Q: The target is an AraC family transcriptional regulator from Bacillota.

Target sequence: MNMIESFNQTIDYLESQLTGDIDEKKVAQLSGYSYAMFSRIFSIFTGITLSEYLRYRRMTEAGLELRSSRIKVLDLALKYGYDSPDSFTAAFKSFHVFTPSEVRKGQPFVPFLN

Starting minibinder sequence: SKQAELEKLVKELDKIREKSDKLMDKHLKKIEKVKAAGGSEEEILKVLEEQDKKNEKNVKRRAAVREEYKKVAQ

Modelled complex:
């Protein structure tokens, strides 16, 4: 497997785990690097840290889910690892400018594109 | 309109992502060549540093466009 394929396969794994825990051993297996080295490579290629990427992707998926379902904000907060609706709403608004309720009603949300 | 301006900014973010992706593909191919030649992890890190320098403009531009998006959305 070439470097492009290994890197993309690792990104696909991360994308499958947006609502779960990242298994660092799986990242190392897929990428061919330790988790620490992969995280460094990731930040050099993308310009943001791996943890920022995951946070941005989770917020984008939360915005999409609000628009496509009737999920309660509490359940969405728990799904993405927040311990309260208030902390989720604050983080969501900080990222998207609008609250989860406003996005559900049709206000835009900020897509993460890289 | 506000909506039209937001859509324009999203299109700009997409263009920046395309430029960054092209740089990444180029440097991943360089890393493949270094590995095939028996190159060290240090040599791979050198290629990554080159990518970081060349991608710096895209990173700064992306941040600026995202800030403008937030201002318009406000």
């Amino acid at each position: 497997m070439n470097m492009i394929e290994s890197f993309n396969q690792t990104i696909d794994y991360l994308e499958s785990q947006l609502t779960g825990d990242i298994d660092e051993k799986k990242v190392a297996q897929l990428s061919g690097y330790s988790y620490a080295m992969f995280s460094r490579i990731f930040s050099i290629f993308t310009g943001i840290t791996l943890s920022e990427y995951l946070r941005y992707r989770r917020m984008t998926e939360a915005g999409l889910e609000l628009r496509s379902s009737r999920i309660k904000v509490l359940d969405l907060a728990l799904k993405y690892g927040y311990d309260s609706p208030d902390s989720f709403t604050a983080a969501f608004k900080s990222f998207h400018v609008f609250t989860p309720s406003e996005v559900r009603k049709g206000q835009p949300f900020v897509p993460f594109l890289n | 309109s506000k909506q039209a301006e937001l859509e324009k900014l999203v299109k700009e973010l997409d263009k920046i992502r395309e430029k960054s992706d092209k740089l990444m593909d180029k440097h991943l191919k360089k890393i493949e060549k270094v590995k095939a030649a028996g190159g060290s992890e240090e040599e791979i890190l050198k290629v990554l540093e080159e990518q970081d320098k060349k991608n710096e403009k895209n990173v700064k531009r992306r941040a600026a466009v995202r800030e403008e998006y937030k201002k318009v959305a406000q």

A: All structures and binding outcomes here are computed predictions, not experimental measurements.

Q: The first round is Y69M, in the binder's second helix. The starting design has no reliable placement on the target, so what Y69 touches is unknown. What is the expected outcome?

A: Binding is likely impaired. Methionine replaces an aromatic ring with a flexible chain, but the variant cannot be placed reliably either, so no contact explains the decline. The starting design remains the parent, the best design so far and the basis for the next round.

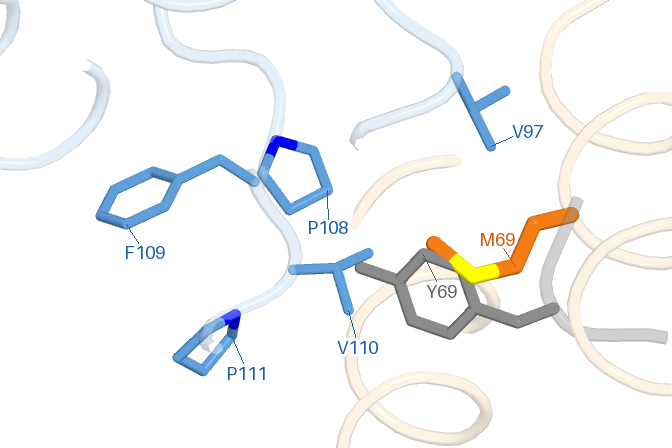
Y69M near target V97 and P108 to P111, with the old side chain gray, the new one orange and target residues blue. Dashes in these pictures mark polar contacts in a single prediction; the text goes by what most predictions agree on, which may be fewer bonds.

Q: L48I changes another second-helix residue whose partners are unknown. Is this variant predicted to bind more weakly than the parent, or more strongly?

A: Probably neither; the two are predicted to be roughly equal. Isoleucine keeps leucine's size and hydrophobicity, and the binding arrangement is still uncertain. The parent keeps L48.

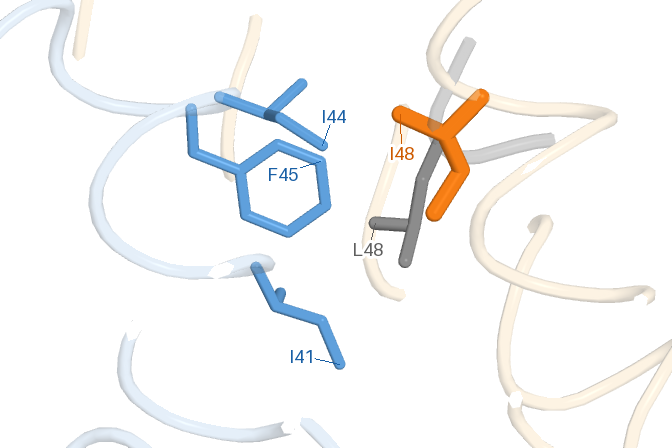
L48I beside target I41, I44 and F45.

Q: Y69V returns to the tyrosine, still without defined contacts. What is your best estimate: does it strengthen, weaken or preserve binding?

A: It weakens binding, by this estimate. The small, branched valine yields no dependable pose, so the structural cause is unclear. Y69 stays.

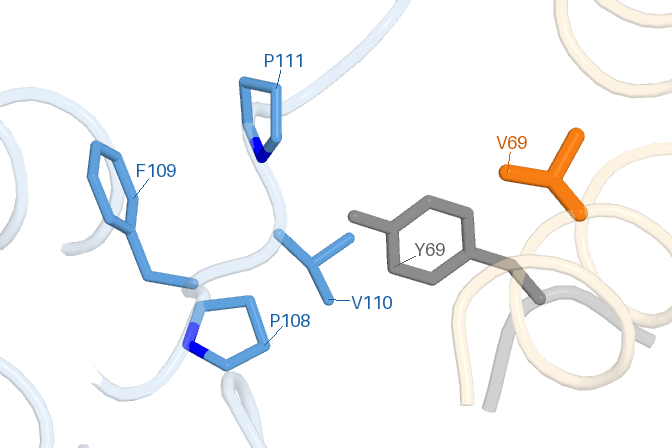
Y69V with target P108, F109, V110 and P111.

Q: E32D shortens an acidic side chain in the binder's first helix, again with no known partners. How would you characterise the outcome?

A: Predicted binding improves, and the binder now has a credible pose. Its D32 rests against target N2 and M3 and hydrogen-bonds to the M3 backbone. Aspartate often accepts hydrogen bonds from exposed backbone amides where a helix begins, and its shorter reach plausibly suits this spot. E32D is carried forward.

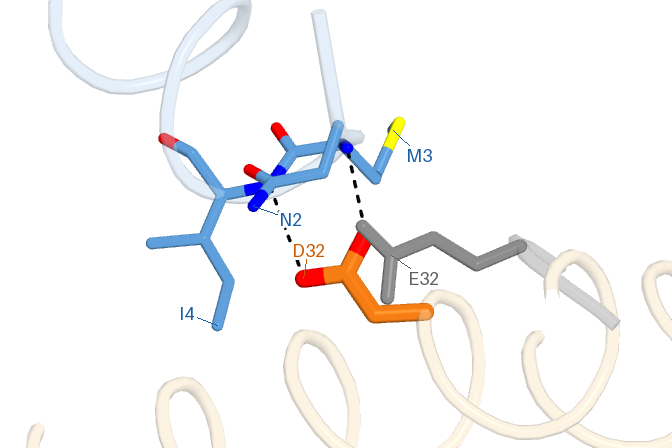
E32D next to target N2, M3 and I4.

Q: The neighbouring binder residue, I31, lies against target M3 and F45. Is the I31V variant modelled as a stronger or weaker binder than the parent?

A: Weaker, the prediction says, and the pose becomes uncertain again. Valine is just one carbon smaller, which suggests that reaching those two hydrophobic residues helps seat the binder. I31 is retained.

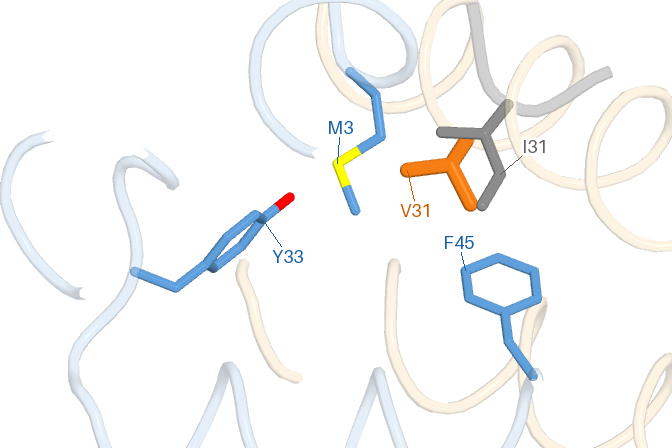
I31V among target M3, Y33 and F45.

Q: Q3A/D14E/S20I alters the binder's first helix. Q3 hydrogen-bonds to the backbone of target G106, D14 grazes target P111, and S20 has no consistent partner. What is expected relative to the parent?

A: Binding is likely improved. Neither A3 nor E14 holds a lasting contact, while I20 brushes target F45 and T46. Elsewhere, binder L48 gains contact with target I41, and binder R62 hydrogen-bonds to the backbone of target G47. The second helix may be settling more closely, though no single substitution can take the credit. All three enter the parent.

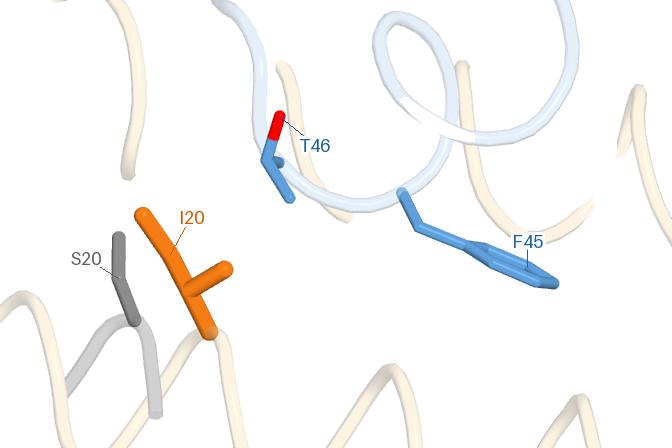
S20I near target F45 and T46.

Q: L6, early in the binder's first helix, leans on target P108. Would L6E make predicted binding weaker or stronger?

A: Weaker, most likely. E6 finds no stable partner, and binder N55 loses its hydrogen bond to the backbone of target F45. A charged carboxylate is probably a poor replacement for leucine against the nonpolar proline ring. The parent keeps L6.

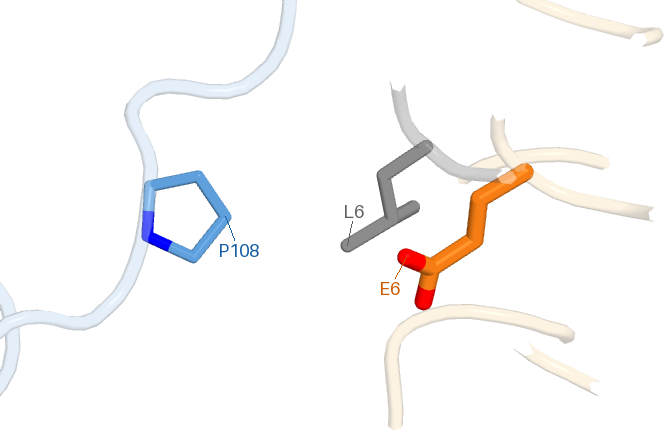
L6E beside target P108.

Q: V59, in the binder's second helix, sits against target G47. Do you estimate that V59A strengthens, weakens or preserves binding?

A: It weakens binding, by this estimate. A59 only just reaches the glycine. Since glycine has no side chain, the binder presumably has to supply the bulk that closes the gap at this loop. V59 stays.

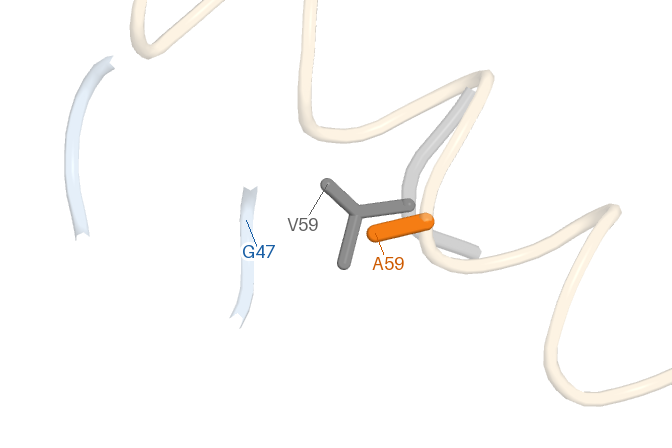
V59A opposite target G47.

Q: Next is D32E/N55D/R66K. Binder D32 contacts target N2 and M3, bonding to the M3 backbone. In the binder's second helix, N55 bonds to the backbone of target F45, and R66 skims target F95, V110 and F112. How would you characterise this round?

A: Predicted binding is severely impaired, and no trustworthy pose remains. Undoing E32D probably contributes, and aspartate at position 55 lacks the amide with which asparagine can donate a hydrogen bond. The three effects cannot be separated, and none of the substitutions is kept.

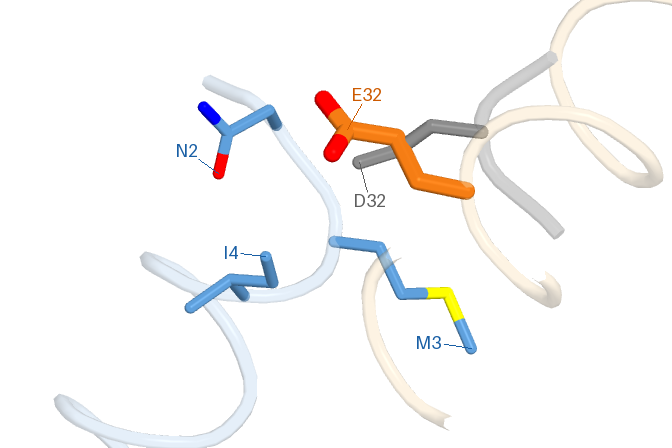
D32E with target N2, M3 and I4.

Q: R66F changes that arginine alone, with its light contacts to target F95, V110 and F112. Is this expected to be a stronger or weaker binder than the parent?

A: Much stronger, as modelled. F66 nestles against target V110 and F112. Binder Y69 gains contacts with target F109 and P111, and binder K70 with target V110, although binder V10 loses target P111. An aromatic ring probably suits this hydrophobic loop better than a charged group does, helping the end of the second helix lie against it. R66F joins the parent.

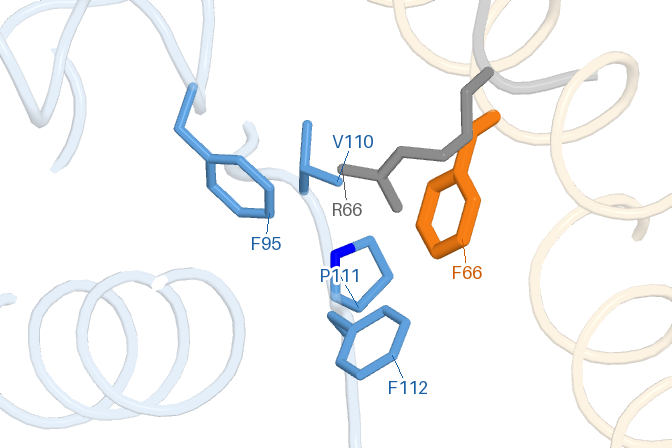
R66F among target F95, V110, P111 and F112.

Q: One turn further along, binder K70 contacts target V97 and V110. What is the expected outcome of K70I?

A: Binding is likely impaired, and by a wide margin. I70 makes no persistent contact. Binder V10 regains target P111, but binder D25, H27 and V59 part from target I4, F45 and G47, respectively. Lysine's long hydrocarbon stem may reach valines that the shorter isoleucine cannot, and the distant losses suggest that the whole binder shifts. K70 remains.

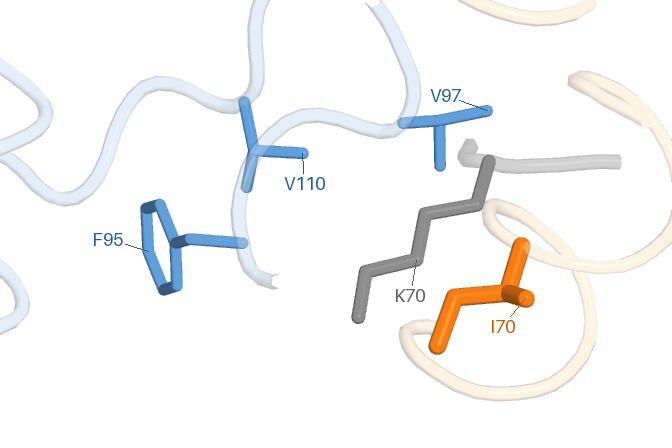
K70I near target F95, V97 and V110.

Q: M24, in the binder's first helix, touches target F7 and F45. Is the M24I variant predicted to bind more weakly or more strongly?

A: More strongly, most likely. I24 meets the same two phenylalanines, while binder H27 loses contact with target F45, so the contacts do not explain the predicted gain. One possibility is that the stiffer isoleucine gives up less freedom on binding. M24I is carried forward.

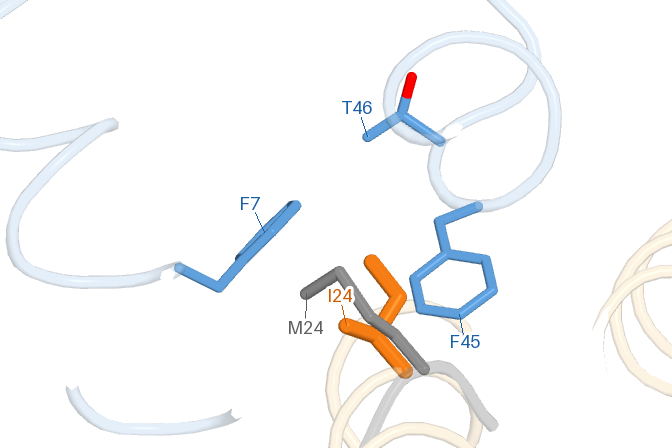
M24I beside target F7, F45 and T46.

Q: L45W/Y69I changes both ends of the binder's second helix. L45 has no regular partner, whereas Y69 contacts target F109, V110 and P111 and hydrogen-bonds to the F109 backbone. By your estimate, does the pair strengthen, weaken or preserve binding?

A: It strengthens binding, by this estimate. W45 reaches target M37 and I44, while I69 keeps only target V110. Binder K2 gains target V97 and F98, and binder A3 also meets F98. Meanwhile binder R17, I24 and D25 lose target N114, F7 and I4, respectively. The broad tryptophan ring may cover hydrophobic surface beyond leucine's reach, but neither substitution is tested alone. Both enter the parent.

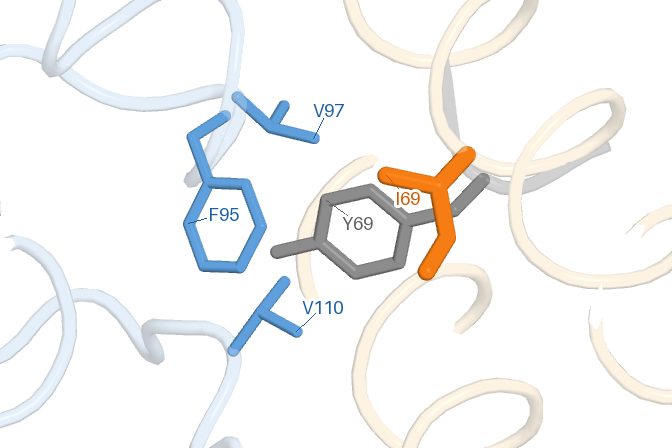
Y69I near target F95, V97 and V110, with the old binder laid onto the new pose.

Q: Consider A3V/L28F/L48V. In the binder's first helix, A3 touches target F98 and P108, and L28 touches target M3, F7 and F45. In the second, L48 meets target I41, I44 and F45. How would you characterise the result?

A: Predicted binding is impaired. V3 keeps the same partners, F28 adds target I4, and V48 loses target I41. Binder H27 and D52 pick up target F45 and I44, respectively, but binder D32 loses its hydrogen bond to the backbone of target I4, and binder Q51 leaves target I44. More bulk at position 28 and less at 48 may unsettle the fit, though the cause is not isolated. The parent is unchanged.

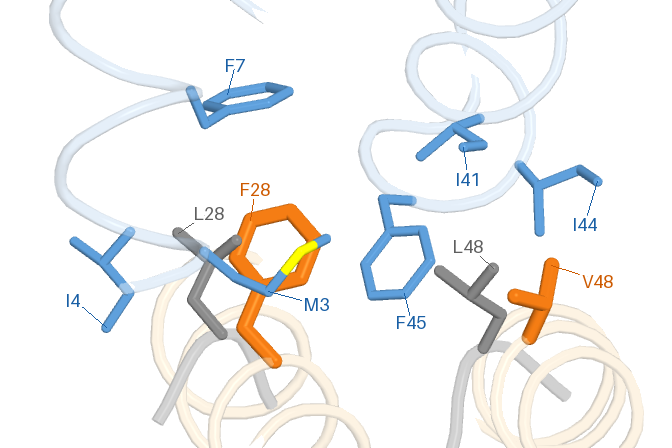
L28F/L48V with target M3, I4, F7, I41, I44 and F45.

Q: K2, at the start of the binder's first helix, lies along target V97 and F98. Is K2F modelled as a stronger or weaker binder than the parent?

A: Far weaker, according to the prediction. F2 contacts target F98 and P108, while binder A3 loses both of those partners and binder L6 loses target V97. The ring seems to displace its neighbours from surface they already cover. K2 stays.

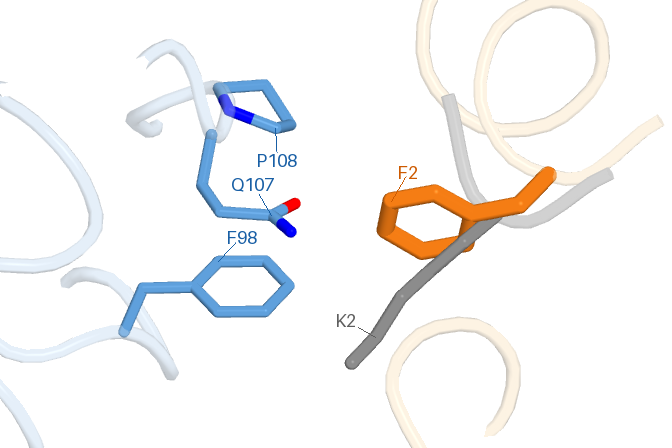
K2F near target F98, Q107 and P108, with the old binder superimposed on the new pose.

Q: E7W/L28W/D32K falls within the binder's first helix. E7 touches target P108, and L28 touches target M3, F7 and F45. D32 contacts target N2 and M3 and bonds to the backbone of M3 and I4. What outcome is expected?

A: Binding is likely to be greatly impaired. W7 has no enduring contact, W28 adds target I4, and K32 merely grazes I4, without the aspartate's hydrogen bonds. Binder R17 gains a bond to the backbone of target N114, but binder N55 loses its bond to target F45. Lysine cannot accept hydrogen bonds as aspartate does, and W28 may crowd the interface, though their shares are unknown. None is adopted.

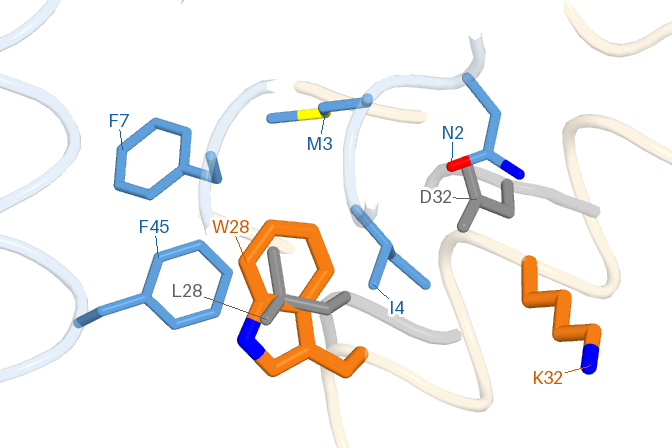
L28W/D32K among target N2, M3, I4, F7 and F45.

Q: V10F/D52W enlarges one residue in each binder helix. V10 rests on target V110 and P111, and D52 lightly touches target I44. Do you estimate that this strengthens, weakens or preserves binding?

A: It weakens binding, by this estimate. F10 spreads across target P108 to P111, while W52 still only brushes target I44. Binder K2, A3 and F66 lose target V97, F98 and Y56, respectively. The added bulk may lift other parts of the binder away, but neither substitution can be singled out. The parent stands.

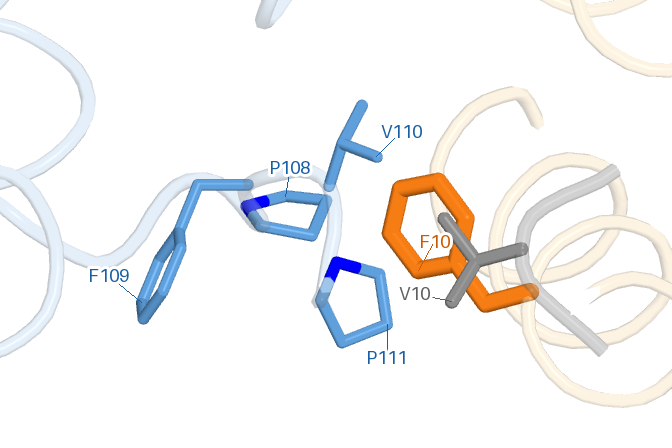
V10F beside target P108, F109, V110 and P111.

Q: Which design is best overall?

A: The one carrying Q3A/D14E/S20I/M24I/E32D/L45W/R66F/Y69I. It is predicted to bind far better than the starting design, with a confidently modelled interface.

Final sequence: SKAAELEKLVKELEKIREKIDKLIDKHLKKIDKVKAAGGSEEEIWKVLEEQDKKNEKNVKRRAAVFEEIKKVAQ

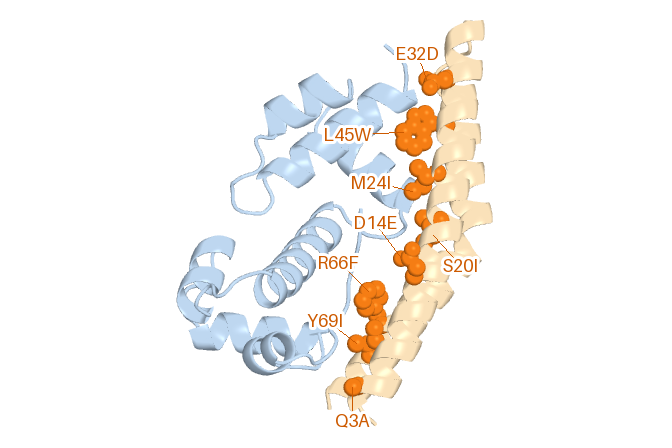
The whole final complex, with the target pale blue, the binder pale orange and side chains that differ from the start as orange spheres.

Q: What does this target want from a binder?

A: The predictions favor closely fitted cover for two hydrophobic areas, together with hydrogen bonds to the target's backbone. The area around target M3, F7, M37, I41, I44 and F45 takes the binder's aliphatic I24, L28, I31 and L48, along with W45, whose benefit is seen only together with I69. The area around target F95, V97, F98 and P108 to F112 takes an aromatic ring at binder position 66, the single substitution with the clearest gain, supported by binder K2, A3, L6, V10 and I69.

For the backbone, the predictions favor a short acceptor, binder D32, at target M3 and I4, and the donors Q51, N55 and R62 on the binder facing target F45 to G47. Binder V59 supplies bulk against that glycine.

They disfavor trimming binder I31 or V59, putting glutamate at position 6 or 32, and exchanging K2 for phenylalanine or K70 for isoleucine, even beside hydrophobic surface. Combinations that put aromatic rings at the already engaged positions 10 and 28 also fare worse: in these predictions, extra contacts at one residue can come with lost packing or hydrogen bonds elsewhere.